# Fitting a nanobody to a TLDc domain

The target is a TLDc domain-containing protein from bdelloid rotifers. Its binding site spans strands and loops, mixing aromatic, polar and charged side chains.

Target sequence: MTIIKSAKKFIFGGCTSVSWSLDCGPKKDTQVFLFTLTNPHNIPPTKYPINPAKTLNAVYHFYAHGPNFGDNADIYVTTNSNKTDQFPRSFTKFPISYMDTTGQGDKTFTGERDFTTCDIEVFKLAN

Starting nanobody: QVQLQESGGGLVQAGGSLRLSCAASGSIGKNDEVTWYRQAPGKQREWVATMPNLKYIYYASSVEGRFTLSRDNAKNTVYLQMNSLKPEDTAVYYCNLIERYAEYWGQGTQVTVSS

Here is the predicted structure of the unmutated complex.
Amino acid sequence: MTIIKSAKKFIFGGCTSVSWSLDCGPKKDTQVFLFTLTNPHNIPPTKYPINPAKTLNAVYHFYAHGPNFGDNADIYVTTNSNKTDQFPRSFTKFPISYMDTTGQGDKTFTGERDFTTCDIEVFKLAN
Amino acid sequence: QVQLQESGGGLVQAGGSLRLSCAASGSIGKNDEVTWYRQAPGKQREWVATMPNLKYIYYASSVEGRFTLSRDNAKNTVYLQMNSLKPEDTAVYYCNLIERYAEYWGQGTQVTVSS
């Protein structure tokens, strides 16, 4: 599970069973979802499930950084604690592979398409 | 080691166009990430556009629709076509390459947009 806190202190993320790797490209997950805990729209905590027609593109692996969701950046984060945060490349093009059940589009997570992260936590599920 | 060299900067009037080039001394792999950054005087360096692989291209919202990132594999060169330039686009533009374990930076090229 990946939990992201934006610089504006909104909390969101994604839950996937796929372990992050340097084997670049899309990865299948049929049970992945994105979520909001806090958001700029006063919407209660919400899950955004994977589109059943797009499960082959649930997560995407890159060399440069870790957790990225969707085929074309439903969530794209570039924070790395071993590198400077001076050059953030975080943004969202949601919805692409995931279902927008609230109608906020690419404003869903932070109210803006481009954002800066202040914390990213990745939790590995046992088994 | 890879060396990156930017070129194509200069002075242009607002509404004009420039094409920046980033020539690599070696091959750019299909999963190598190419990024353009820019830095205006007295400001932090900011992200402009990224090609994280051959499939996707992403733009900062401030430049999307005006700038186009492309790549010529035969020449090991990446291009940034900049259209509808504004005075706010005035900066030194830097090319960045990330391969599997290493990161490389160019020395930058100056773009100046006059009103």

Numbering runs sequentially along each chain, without an antibody scheme. All structures and effects here come from a prediction model, not measurements, and real binding may differ. Each design is built from, and compared with, the best design so far.

## CDR3 and the target's loops

Binder I98 rests against target A64, while binder Y101 has no steady partner. Would I98Q/Y101S strengthen the grip?

Prediction: Yes, it strengthens binding, and both edits carry forward. Q98 hydrogen-bonds to target N80, while S101 has no lasting contact. The new bond may help, but neither edit is tested alone.

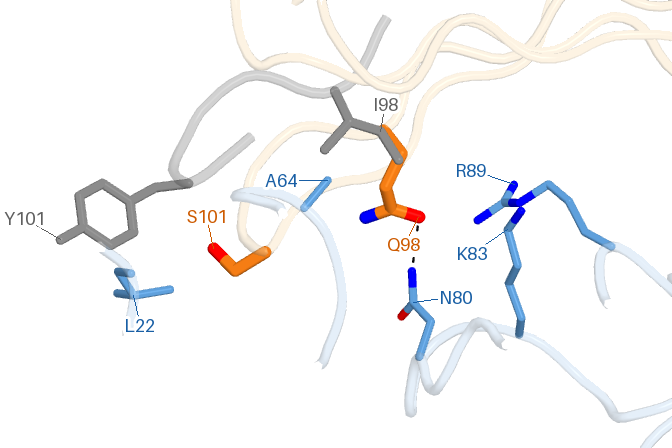
I98Q/Y101S near target A64 and N80, with old side chains gray, new ones orange and target residues blue. In every panel, a dashed line is a polar contact in that particular model; a bond that most other predictions lack is treated as absent in the text.

## CDR2 and the aromatic surface

Binder P52 leans on target F62. Does P52L weaken or strengthen binding?

Prediction: It weakens binding sharply and is dropped. No reliable pose emerges, perhaps because leucine is too long for this spot.

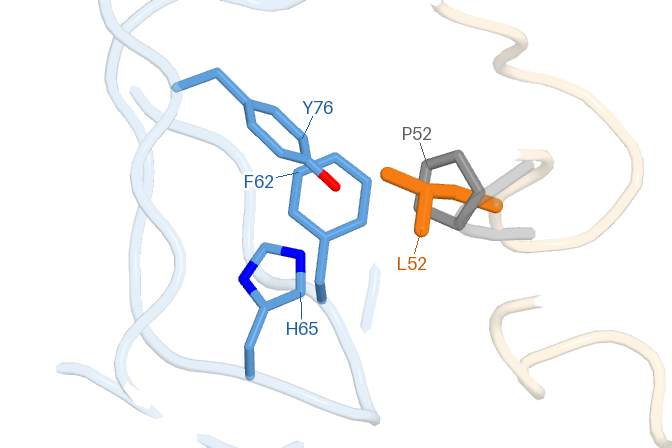
P52L laid onto the earlier pose, beside target F62, H65 and Y76.

Binder T50 only grazes target Y76. Is T50L beneficial, detrimental or neutral?

Prediction: Beneficial, and it stays. L50 packs against target Y76 and R89, suggesting that a larger hydrophobic side chain fills the space better. The gain comes even though binder Q98 loses its bond to target N80.

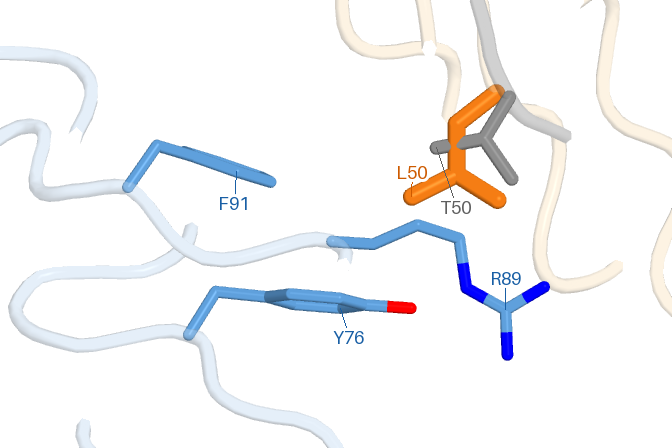
T50L with target Y76, R89 and F91.

Binder Y56 touches target Y60, F62 and N72 and hydrogen-bonds to D71. Binder Y58 bonds to target N72 and lies against A73, Y76, F91 and K93. How would Y56N/Y58W change engagement?

Prediction: It weakens engagement greatly, so both tyrosines remain. The model finds no convincing pose. Losing one ring or enlarging the other could be responsible.

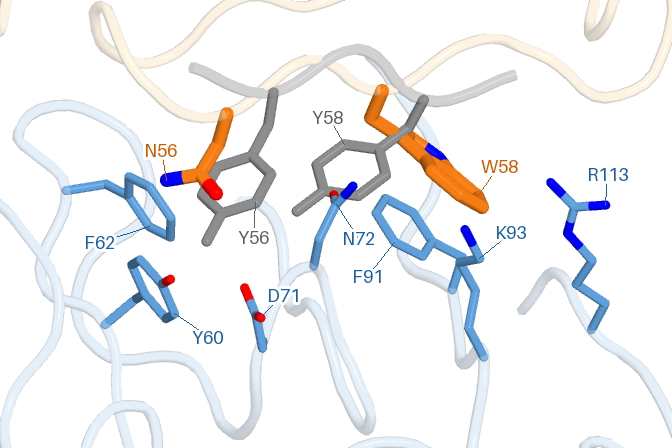
Y56N/Y58W among target Y60, F62, D71, N72 and F91.

Y56F removes just the hydroxyl from the binder tyrosine bonded to target D71. True or false: would it favor binding?

Prediction: False; binding is essentially unaffected, and Y56 stays. F56 loses the hydrogen bonds but still packs against target Y60, F62, D71 and N72, so the ring appears to matter more than the hydroxyl.

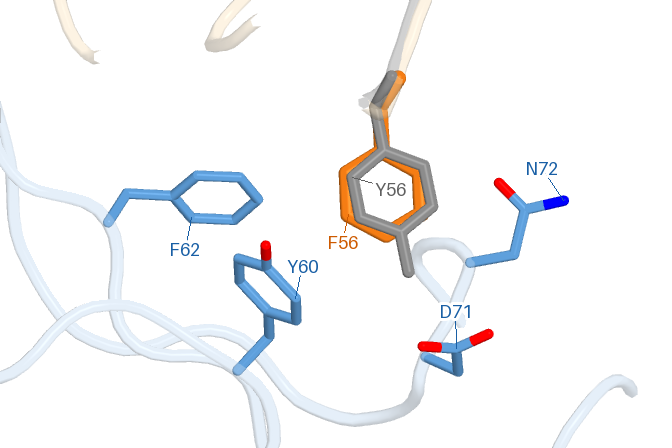
Y56F with target Y60, F62, D71 and N72.

Back at binder P52, which sits against target F62, is P52V likely to hurt the interaction?

Prediction: No, it should help a great deal, and it carries forward. V52 contacts both target F62 and H65. The pose shifts, and binder E33 trades its salt bridge with target R89 for contacts with target H65, T78 and T79. Compact, branched valine seems to fit where leucine cannot.

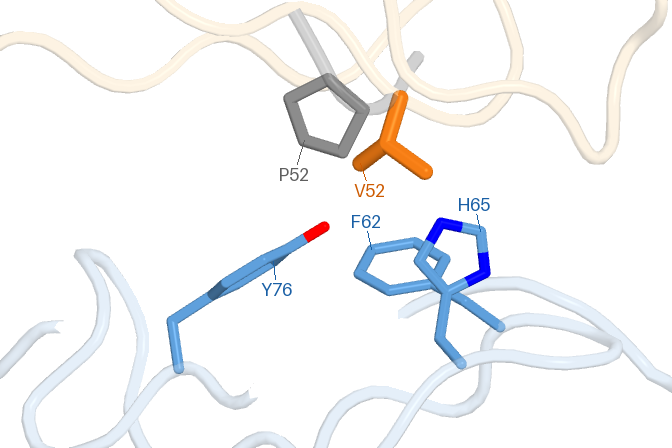
P52V beside target F62, H65 and Y76.

## The end of CDR2 and a charged patch

Binder Y58 now lies against target N72, A73, Y76 and F91, while binder E103, in CDR3, forms salt bridges with target K83 and R89. Would Y58F/E103I strengthen the grip?

Prediction: No, it weakens the grip severely and is discarded. F58 keeps most of the packing, exchanging target F91 for F62, but I103 merely brushes target D85 and R89. The lost salt bridges are a plausible cause, though the edits are not separated.

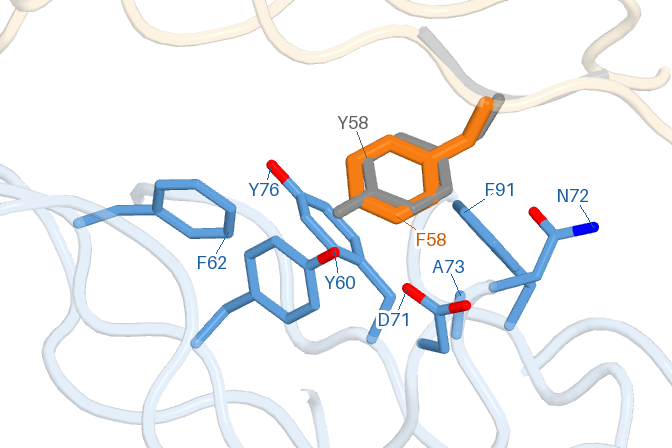
Y58F among target F62, N72, A73, Y76 and F91.

Binder Y59 hydrogen-bonds through its backbone to target K93. Does Y59R weaken or strengthen binding?

Prediction: Neither; binding holds about steady, and Y59 stays. R59 makes the same backbone bond, which probably explains the tolerance for such a different side chain.

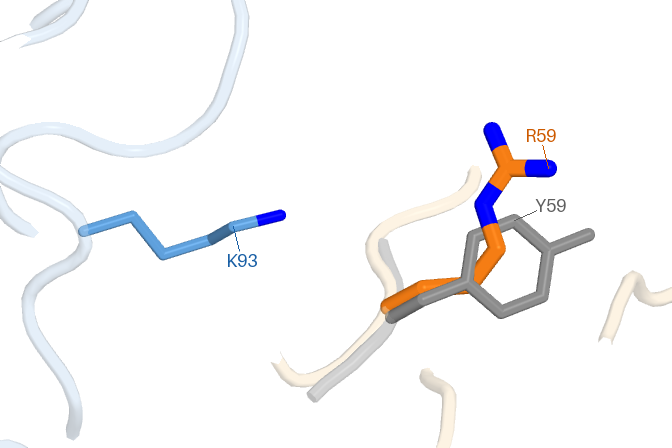
Y59R beside target K93.

Y58R replaces the binder ring lying against target A73, Y76 and F91 with a flexible, positive side chain. Is it beneficial, detrimental or neutral?

Prediction: Strongly detrimental, and not kept. The binder has no dependable placement, which suggests that arginine cannot replace tyrosine's packing on this aromatic patch.

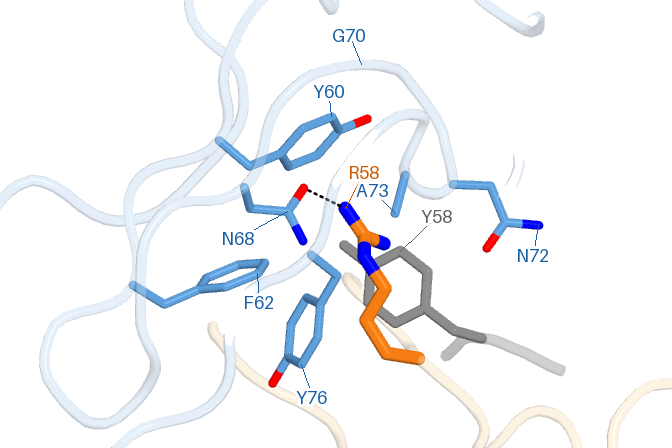
Y58R near target F62, N72, A73 and Y76.

Binder Y59 has its backbone bond to target K93, and binder E103 pairs with target K83 and R89. How would Y59L/E103K change engagement?

Prediction: It weakens engagement greatly, and both edits are dropped. No trustworthy pose remains. Placing lysine beside positive target residues probably causes repulsion, although Y59L may also contribute.

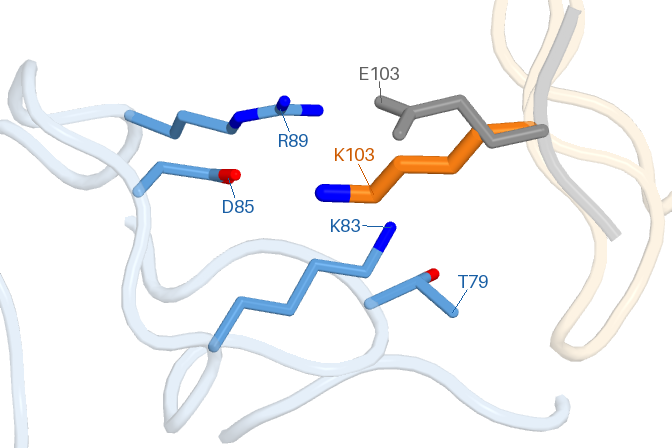
E103K laid onto the earlier pose, near target K83, D85 and R89.

Binder N53 touches target F62, and binder Y58 covers the patch around target Y76 and F91. True or false: would N53L/Y58E favor binding?

Prediction: False; it heavily disfavors binding and is set aside. The model cannot place the binder with confidence. Trading a ring for a charge may be costly, as with Y58R, but the share due to N53L is unknown.

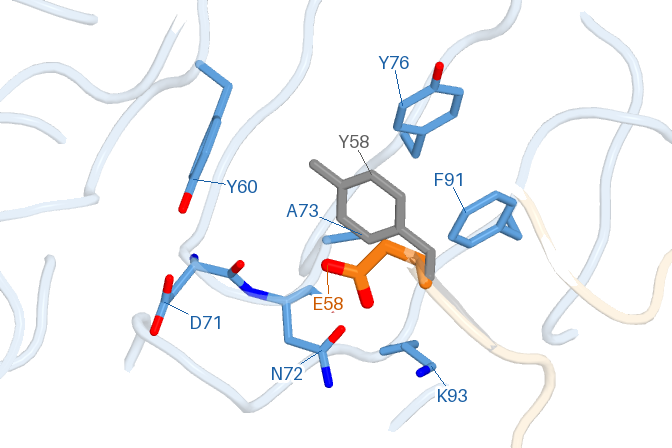
Y58E laid onto the earlier pose, among target N72, A73, Y76 and F91.

## Around target H65, Y76 and R89

Binder L50 now nestles against target Y76 and F91. Is L50A likely to hurt the interaction?

Prediction: Yes, it likely hurts a lot, so L50 stays. A50 scarcely reaches target Y76, and binder E33 loses its contacts with target T78 and T79. Like the original threonine, alanine seems too small to fill the space.

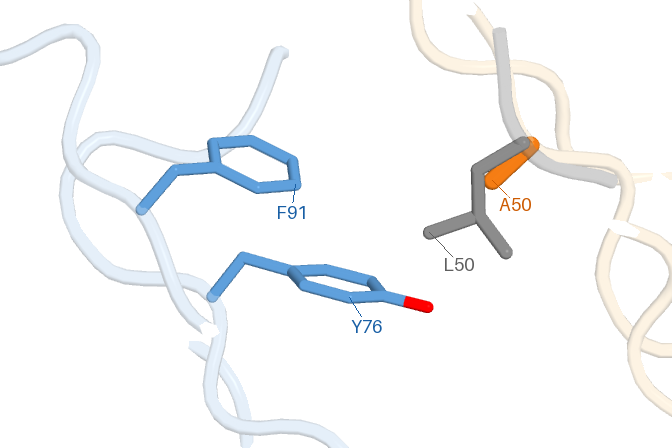
L50A with target Y76 and F91.

In CDR1, binder E33 packs against target H65, Y76 and T78 and hydrogen-bonds to Y76 and T79. Would E33N strengthen the grip?

Prediction: No, it weakens the grip sharply and is rejected. N33 makes only a hydrogen bond to target H65. Either the shorter reach or the missing charge could matter.

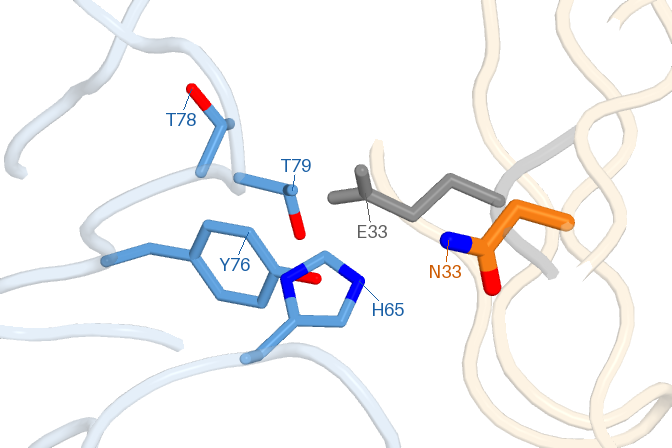
E33N with target H65, Y76, T78 and T79.

E33D also shortens the binder side chain that reaches target Y76 and T79, but keeps its charge. Does it weaken or strengthen binding?

Prediction: Neither; binding is roughly steady, and E33 stays. Like asparagine, D33 bonds only to target H65, while binder N53 gains contacts with target Y63. The contrast suggests that charge matters more than length, though the direct contacts do not explain why.

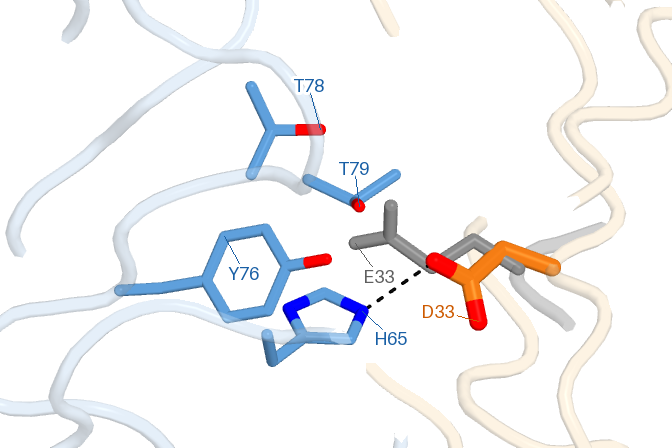
E33D with target H65, Y76, T78 and T79.

Binder E103 bridges to target K83 and R89. Is E103D beneficial, detrimental or neutral?

Prediction: About neutral, so E103 remains. D103 loses target K83 but keeps the salt bridge to R89, which appears to be enough.

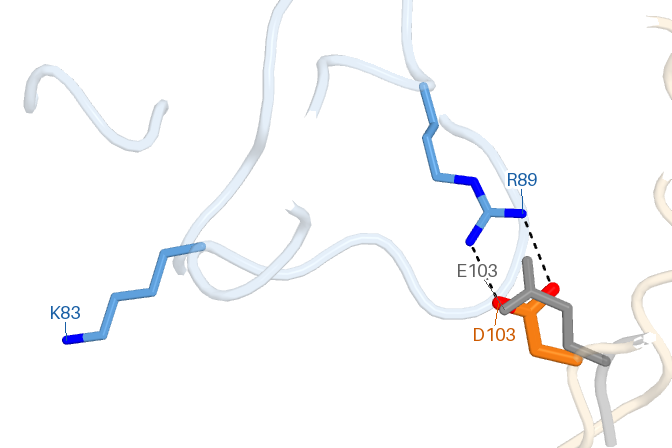
E103D beside target K83 and R89.

Binder V52 sits against target F62 and H65. How would V52N change engagement?

Prediction: It weakens engagement, and V52 stays. N52 only skims target F62, H65 and Y76, and binder E33 loses its bond to target Y76. A polar amide probably suits these rings less well than valine's methyl groups do.

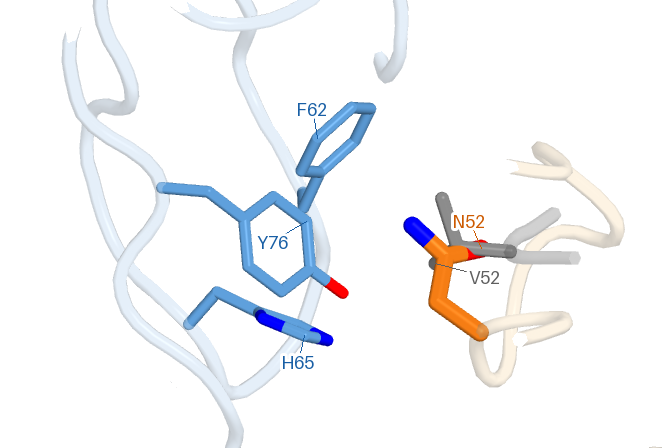
V52N beside target F62, H65 and Y76.

## The whole interface

The best design overall carries T50L/P52V/I98Q/Y101S. It has a confidently modelled interface and is predicted to bind far better than the start.

Final nanobody: QVQLQESGGGLVQAGGSLRLSCAASGSIGKNDEVTWYRQAPGKQREWVALMVNLKYIYYASSVEGRFTLSRDNAKNTVYLQMNSLKPEDTAVYYCNLQERSAEYWGQGTQVTVSS

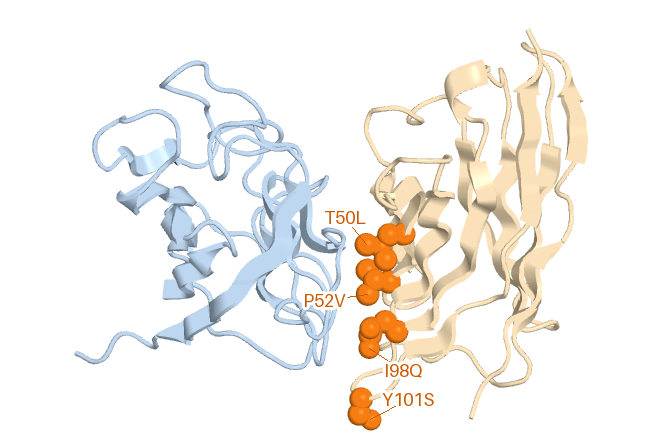
The final complex, with the target pale blue, the binder pale orange and the changed side chains as orange spheres.

The predictions favor closely fitted hydrophobic packing from CDR2: leucine at binder position 50 against target Y76 and F91, and valine at 52 against target F62 and H65. Either tyrosine or phenylalanine serves at binder position 56. Tyrosine is the safest choice at 58, since every design replacing it fares much worse, although only arginine is tested alone.

Around that core, the predictions favor acids of either length at binder position 33, near target H65, and at 103, facing target R89. Binder position 59 bonds through its backbone and tolerates arginine. Binder Y37, R45 and W105 pack around target F87 in both the starting and final models, but no edit tests them.

The choices to avoid in the binder, by these predictions, are a small residue at 50, leucine or asparagine at 52, and probably a charge at 58 or the loss of the acid at 33 or 103.